# A miniprotein on the strands of a Streptomyces bacteriocin

Our target, a bacteriocin from Streptomyces, offers a surface of neighboring β-strands and their connecting loops. Two tyrosines and a tryptophan lie among small serines and threonines, with an arginine and a lysine to one side. A 94-residue minibinder covers this patch with two helices, a strand and some loops.

Here is the target: MQRKIMMKAAAVLIGAGAVLGSSPAMAKTMDSYATGAHAWSYGSNTSVGLSDTIADGDSVYVNYFRTSSVSDMKTLHNKSGNGTTVYSPAGAAVTKIQACLSLDFQSDSCDSWRS

And here is the starting binder: SDDLSEEAVEAIRREFREHFLGRAEQALAKSGGNGEVEGTLRSANGDEPVRLRFSREELDEKVDRFVELFLKMMADADDDDDDAIVFQVRPRRQ

The predicted pose of the binder on its target:
Amino acid sequence: MQRKIMMKAAAVLIGAGAVLGSSPAMAKTMDSYATGAHAWSYGSNTSVGLSDTIADGDSVYVNYFRTSSVSDMKTLHNKSGNGTTVYSPAGAAVTKIQACLSLDFQSDSCDSWRS
Amino acid sequence: SDDLSEEAVEAIRREFREHFLGRAEQALAKSGGNGEVEGTLRSANGDEPVRLRFSREELDEKVDRFVELFLKMMADADDDDDDAIVFQVRPRRQ
Repeated sequence: MQRKIMMKAAAVLIGAGAVLGSSPAMAKTMDSYATGAHAWSYGSNTSVGLSDTIADGDSVYVNYFRTSSVSDMKTLHNKSGNGTTVYSPAGAAVTKIQACLSLDFQSDSCDSWRS
Repeated sequence: SDDLSEEAVEAIRREFREHFLGRAEQALAKSGGNGEVEGTLRSANGDEPVRLRFSREELDEKVDRFVELFLKMMADADDDDDDAIVFQVRPRRQ
């Protein structure tokens, strides 16, 4: 019998996107982990992502530096709760990152700096 | 200037696509296989969230729409900390 008639997804072919990037352009990915936090660099280190994996209401953040401002630490916060991810804007190459868990009544819990 | 190279744009496109697919697959698994999921993408600078609902059959089409929206938001975003782009995928029908 035919259960068929899969709508062929002509739209599936929209991905005429070039299959470029098989080269190791992404070799410098950084990853940083703290309790409830996973941060990483991506987009050839032009952006930082930060996922929150804790359900207890504490926010997470990632500190990072860019080549455009080696003395100005930037911070990306995720206050949107468990299961969310936040992304920084893209910009000059990120050179190191440090994920942290924000704690109300004690020192924050942070990873080492990763580069 | 502030323009991203084509190499950087393509890297962002590929990596967000992979992340979207992973989160969508997790949410679809929690929906019981017959449900829909809802992907949400929002700029922290106050525009209303964009929400797209989809089933497993629609996933490949919707991922490309989300990727293009994400790239547009990245192009418009400032480098301020509180102006991040927020993303999630949740089961819609439990």

Every structure and outcome we discuss is computed, and none comes from an experiment. We make one replacement at a time and compare each variant with the running best, which at first is the starting binder.

## The first helix and the amino-terminal loop

We begin with F16A, in the binder's first helix, where the phenylalanine rests against target Y87. Binding after this replacement is predicted to weaken. The alanine holds no steady contact, the binder shifts, and its F20 meets Y87 instead. Binder R23 also loses its hydrogen bond to target S51. A methyl group probably cannot fill the space beside the tyrosine.

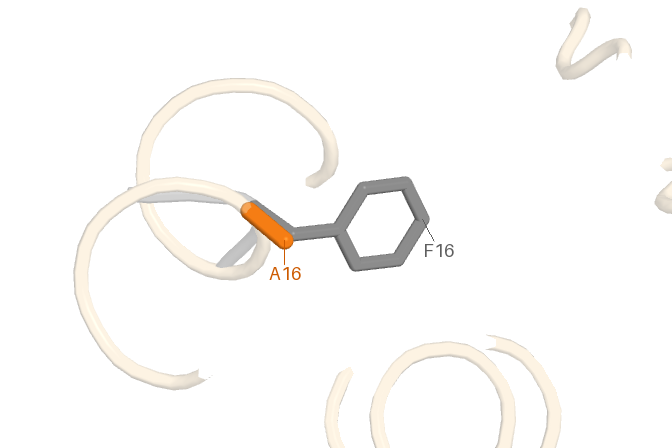
F16A, with the old binder laid onto the new pose and no target residue near enough to draw; throughout the close-ups, old side chains are gray, new ones orange and target residues blue. Only one of the repeated predictions is pictured each time, with dashes for its possible hydrogen bonds; some don't hold up in repeat predictions, and the text doesn't count them.

Earlier in that helix comes A8G, at an alanine that only grazes target G43, S44 and T46. In silico, affinity declines relative to the running best. Glycine keeps none of those contacts steadily, and its flexibility may also loosen the helix.

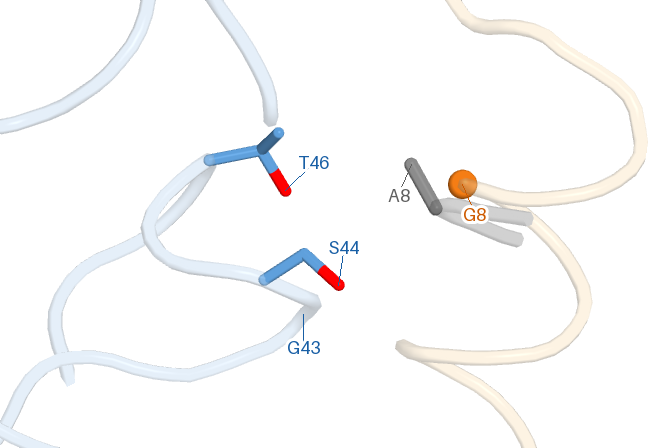
A8G beside target G43, S44 and T46.

L4F changes a leucine in the binder's amino-terminal loop that lies against target T46 and A90. The binder bearing it is predicted to underperform the running best by a wide margin. The ring touches target A90 and G91 but leaves T46, and binder D79 loses its salt bridge to target R66. Perhaps the rigid ring fits this spot less easily than a branched chain.

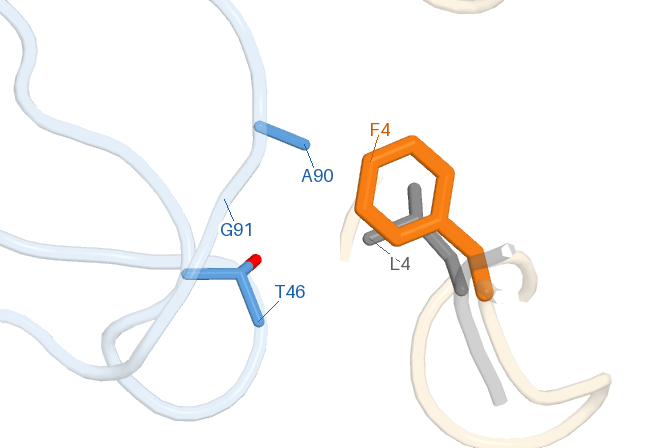
L4F with target T46, A90 and G91.

## The acidic loop and the pairing strand

D78N removes a charge from the binder's aspartate-rich loop, at a residue that brushes target P89. Predicted binding is essentially unchanged, and we keep the aspartate. Asparagine brushes the proline in the same way, so this particular charge seems to contribute little.

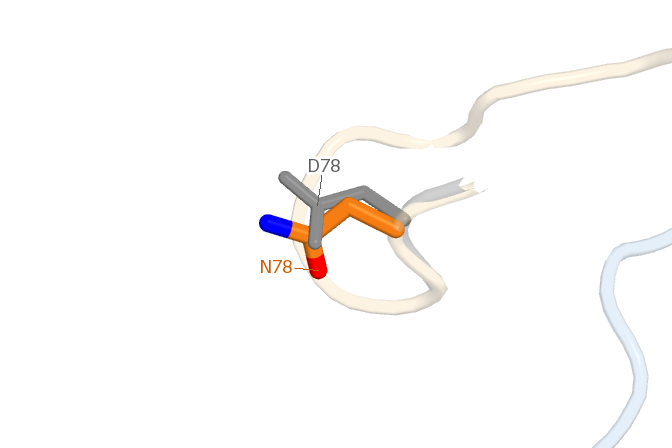
D78N, with the old binder laid onto the new pose and no target residue close enough to show.

Now F87S, in the binder's third strand. This phenylalanine makes a backbone hydrogen bond with target T85 and leans on target Y87. Computed affinity falls far below the running best. Serine keeps the backbone bond and even hydrogen-bonds to Y87, but the binder moves, and its L4 and A11 lose their contacts. A small polar group is apparently a poor substitute for the ring's broad surface.

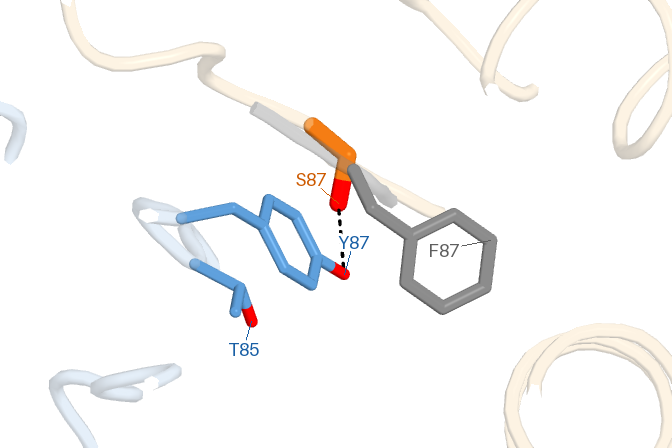
F87S with target T85 and Y87.

## The two helices

We return to the binder phenylalanine that meets target Y87 from the first helix, this time with F16M. The variant is predicted to do much worse than the running best. Methionine reaches both target Y42 and Y87, yet the pose shifts and binder F87 comes off Y87. Taken with the alanine, this suggests that the ring's shape helps seat the binder.

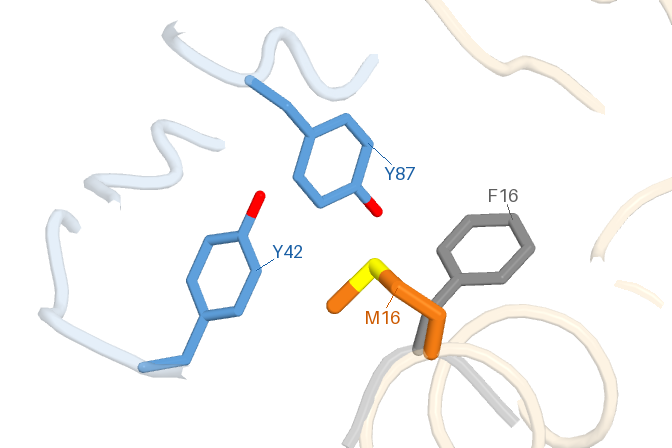
F16M with target Y42 and Y87.

D64A lies in the binder's second helix, where the aspartate has no lasting contact with the target. Predicted binding drops sharply. Alanine has no such contact either, so the interface contacts do not explain the loss.

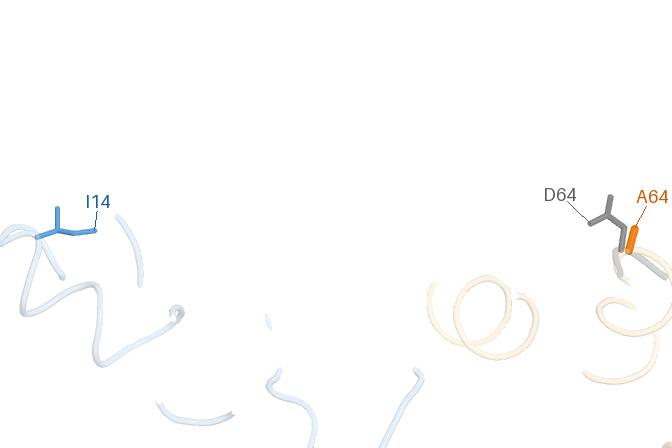
D64A, shown with target I14.

E15D shortens an acidic side chain in the first helix by one carbon. The glutamate lies against target Y42 and hydrogen-bonds to the backbone of target G43. In silico, affinity improves, and this variant becomes the running best. Aspartate preserves both interactions, although binder I12 slips off Y42. The shorter chain may make the same hydrogen bond with less flexibility to give up.

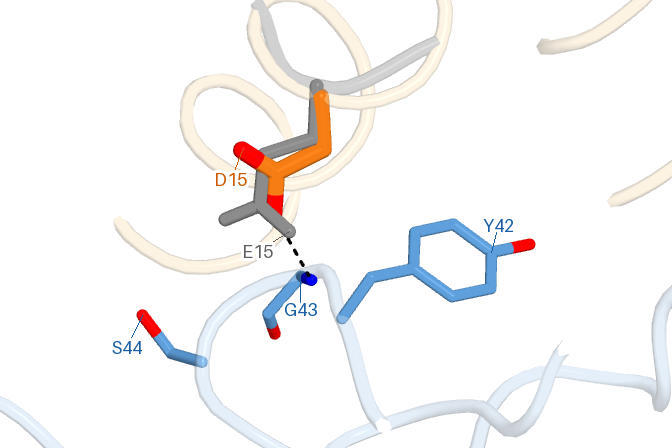
E15D near target Y42, G43 and S44, with the old binder laid onto the new pose.

## Around the target's tyrosines

With D15 carried forward, we try I85Y in the binder's third strand, where isoleucine pairs its backbone with target Y87. The binder bearing tyrosine is predicted to fall far short of the running best. The pairing survives, but three other contacts go: binder F70 with target Y42, binder A77 with target P89, and the salt bridge from binder D79 to target R66. The larger side chain may displace its neighbors.

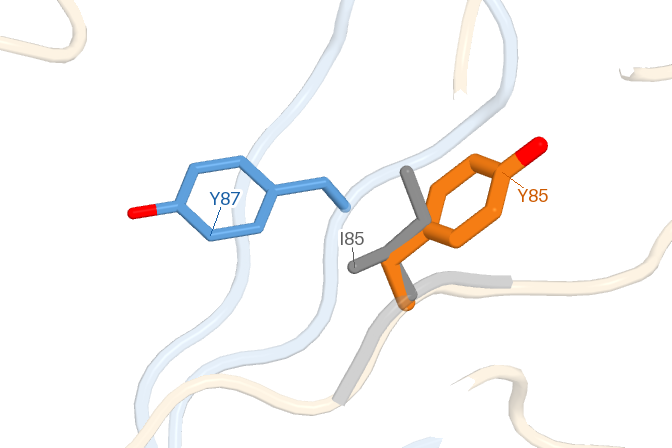
I85Y beside target Y87.

F70L is in the second helix. In the running best, this phenylalanine touches both target Y42 and Y87. Binding after the replacement is predicted to be much weaker. Leucine holds neither tyrosine steadily, and the salt bridge to target R66 disappears. Being hydrophobic is apparently not enough here.

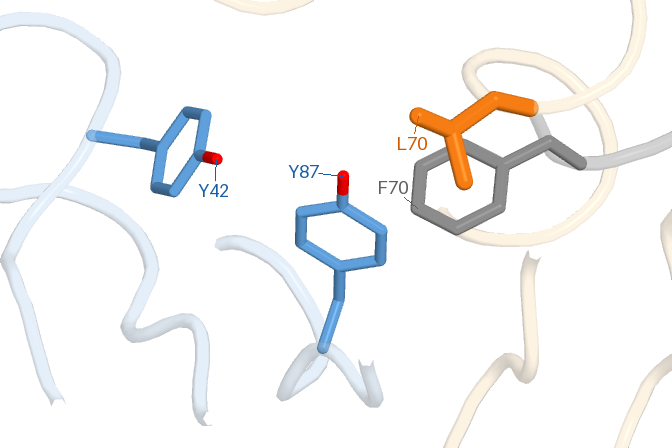
F70L with target Y42 and Y87.

F70V exchanges that same ring, which spans the two tyrosines, for a smaller, β-branched side chain. Modelled affinity again declines steeply. Valine makes no steady contact and the binder shifts. Its H19 gains a hydrogen bond to target W40 but loses target T85 and Y87. Both aliphatic replacements probably lack the ring's reach and flat face.

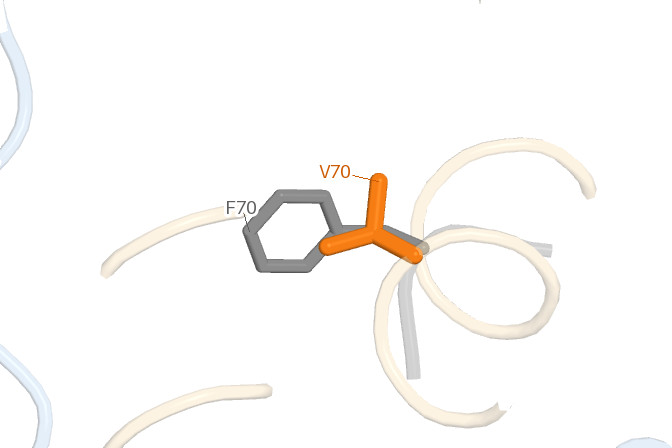
F70V, with the old binder laid onto the new pose and no target residue within drawing range.

D15F replaces the binder aspartate that touches target Y42 and bonds to the backbone of target G43. This variant is predicted to underperform the running best badly. No reliable bound arrangement emerges, so we cannot describe new contacts. Phenylalanine cannot make the side-chain hydrogen bond that both acids make, and it may also be too bulky.

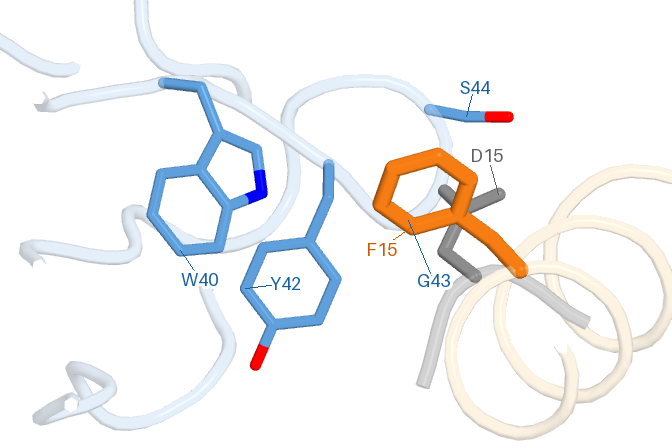
D15F laid onto the earlier design's pose, with target W40, Y42, G43 and S44.

## The amino-terminal loop and the strand pairing

We test L4F again, now in the binder carrying D15, where the leucine's only steady partner is target A90. Predicted binding is reduced, though less severely than before. The ring still meets A90, but binder I12 loses target G43. In both settings a contact elsewhere gives way, which suggests the ring is awkward to accommodate.

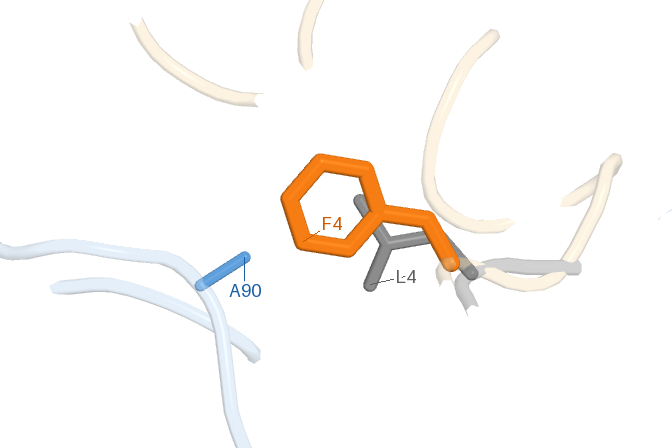
L4F near target A90, with the old binder laid onto the new pose.

I85L moves a branch in the side chain of the binder residue whose backbone pairs with target Y87. Computed affinity is on par with the running best, and isoleucine stays. The pairing persists, while binder F70 loses target Y42 at no evident cost. Compared with tyrosine, an aliphatic residue of the original size seems easy to house.

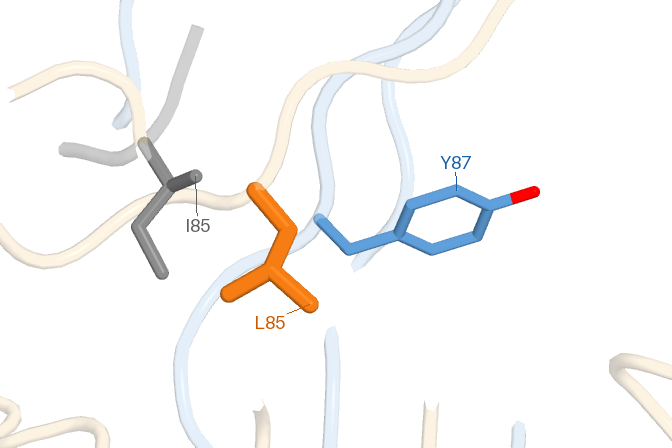
I85L beside target Y87.

## The helices and the aromatic patch

F70W enlarges the binder ring that touches target Y42 and Y87. The binder bearing it is predicted to fare far worse than the running best, and its position on the target becomes uncertain. Tryptophan may simply be too large. With leucine and valine also disfavored, the site seems to call for phenylalanine's particular dimensions.

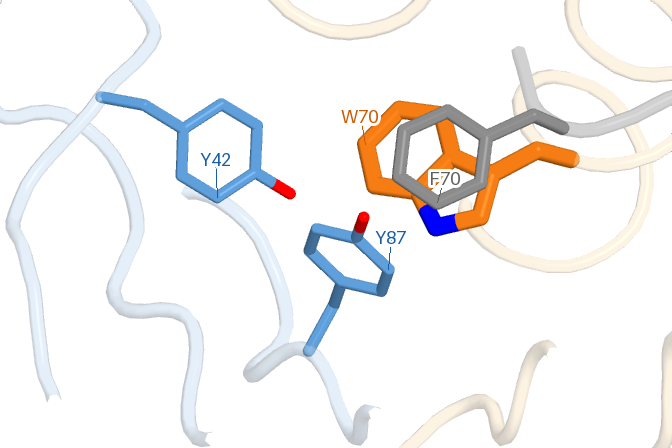
F70W laid onto the earlier design's pose, with target Y42 and Y87.

H19Y alters a first-helix histidine that sits against target W40 and T85 and hydrogen-bonds to target Y87. Binding is predicted to weaken greatly, and again there is no trustworthy pose. Tyrosine is longer and places its polar group farther out, so it probably cannot reproduce the histidine's combination of fit and hydrogen bonding.

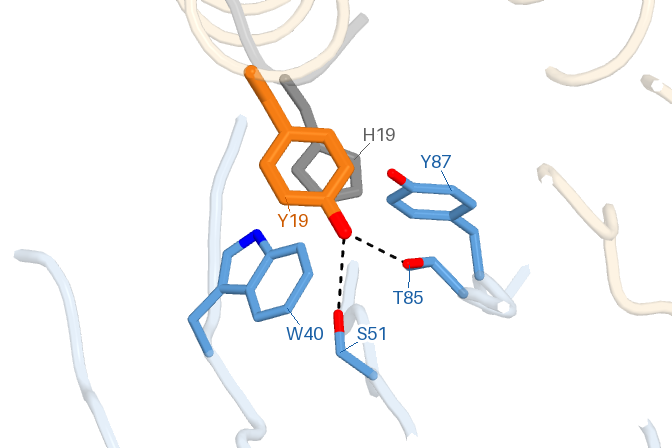
H19Y with target W40, S51, T85 and Y87.

## The binder's periphery

A44I sits in a binder loop, at an alanine with no steady target contact. In silico, affinity improves over the running best, and we carry the replacement forward alongside D15. Isoleucine makes no steady contact either, but binder I12 regains target Y42. Any benefit is presumably indirect, perhaps through the binder's own packing, and the contacts do not establish its cause.

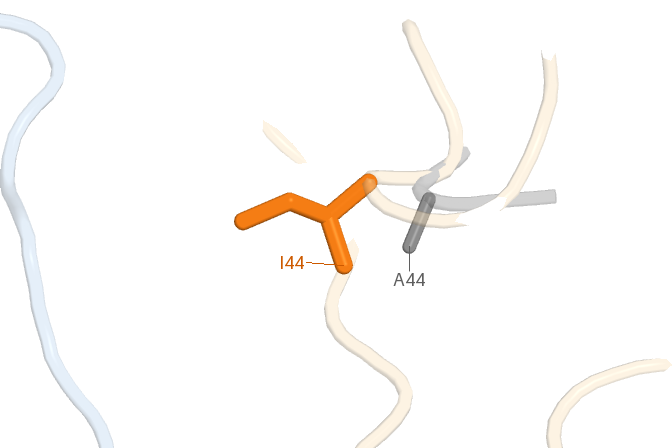
A44I, with no target residue near enough to appear.

L52M changes a leucine in the binder's second strand that has no regular contact with the target. The variant is predicted to perform like the running best, so leucine remains. Methionine also stays clear of the target, and a hydrophobic residue of similar size seems to be tolerated.

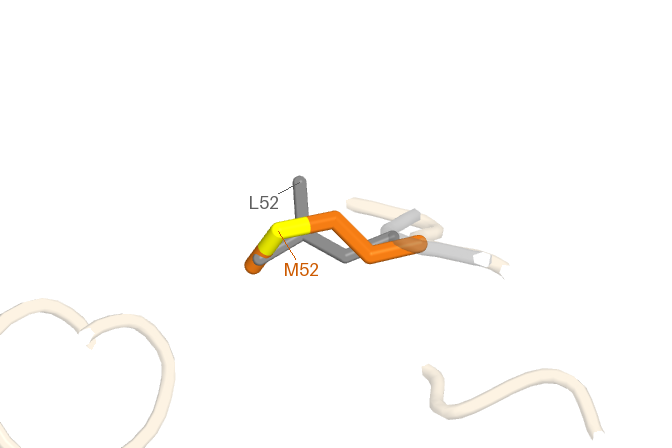
L52M, with no target residue close enough to draw.

L4E puts a charge in place of the binder leucine resting on target A90. Predicted binding is greatly reduced. Glutamate finds no steady partner and the binder moves: its A11 leaves target G43, and its I12 and D15 leave target Y42. Binder V9 and I12 instead meet target A10 and L13. A carboxylate is probably ill suited to the small nonpolar surface that leucine covers.

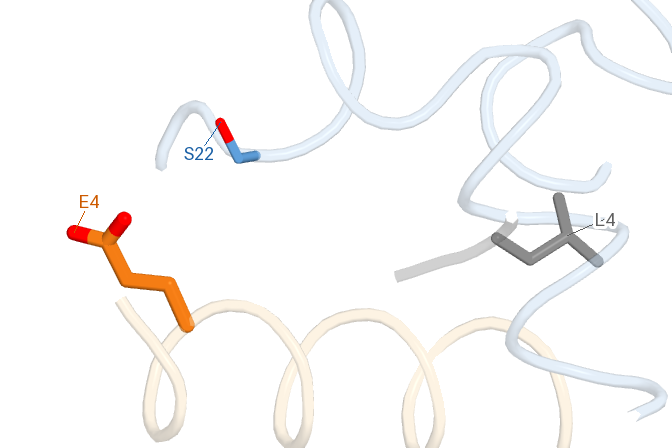
L4E near target S22, with the old binder laid onto the new pose.

## What this target asks of a binder

The best design overall carries E15D/A44I. It is predicted to bind better than the starting binder, and its interface is modelled with confidence.

Here is its sequence: SDDLSEEAVEAIRRDFREHFLGRAEQALAKSGGNGEVEGTLRSINGDEPVRLRFSREELDEKVDRFVELFLKMMADADDDDDDAIVFQVRPRRQ

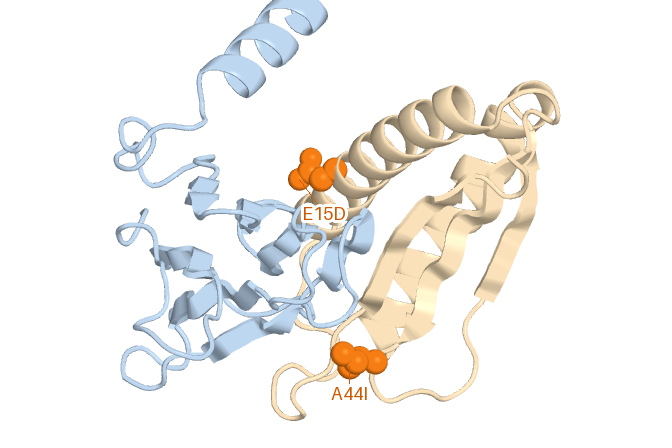
The final complex, with the target pale blue, the binder pale orange and the side chains changed by E15D/A44I as orange spheres.

The predictions favor surrounding target Y87 with phenylalanines at binder positions 16, 70 and 87. A histidine at binder position 19 adds a hydrogen bond to that tyrosine while covering target W40 and T85. Every replacement tried at these four positions lowers predicted affinity.

Beside target Y42 and G43, they favor a short acid at binder position 15 that can reach the backbone, and alanine over glycine at position 8. Target A90 is best met by leucine at binder position 4, among the residues tried.

Binder positions 85 and 87 pair their backbones with target Y87 and T85, with isoleucine or leucine suiting position 85. The salt bridge from binder D79 to target R66 looks worth preserving, since several poorer variants lose it, although it is never tested alone. Away from the direct contacts, the predictions prefer isoleucine at binder position 44 and aspartate at 64, for reasons that remain unclear.

What they advise against is extra aromatic bulk at binder positions 4, 15, 19, 70 and 85, a negative charge at position 4, and giving up any of the three phenylalanines around target Y87.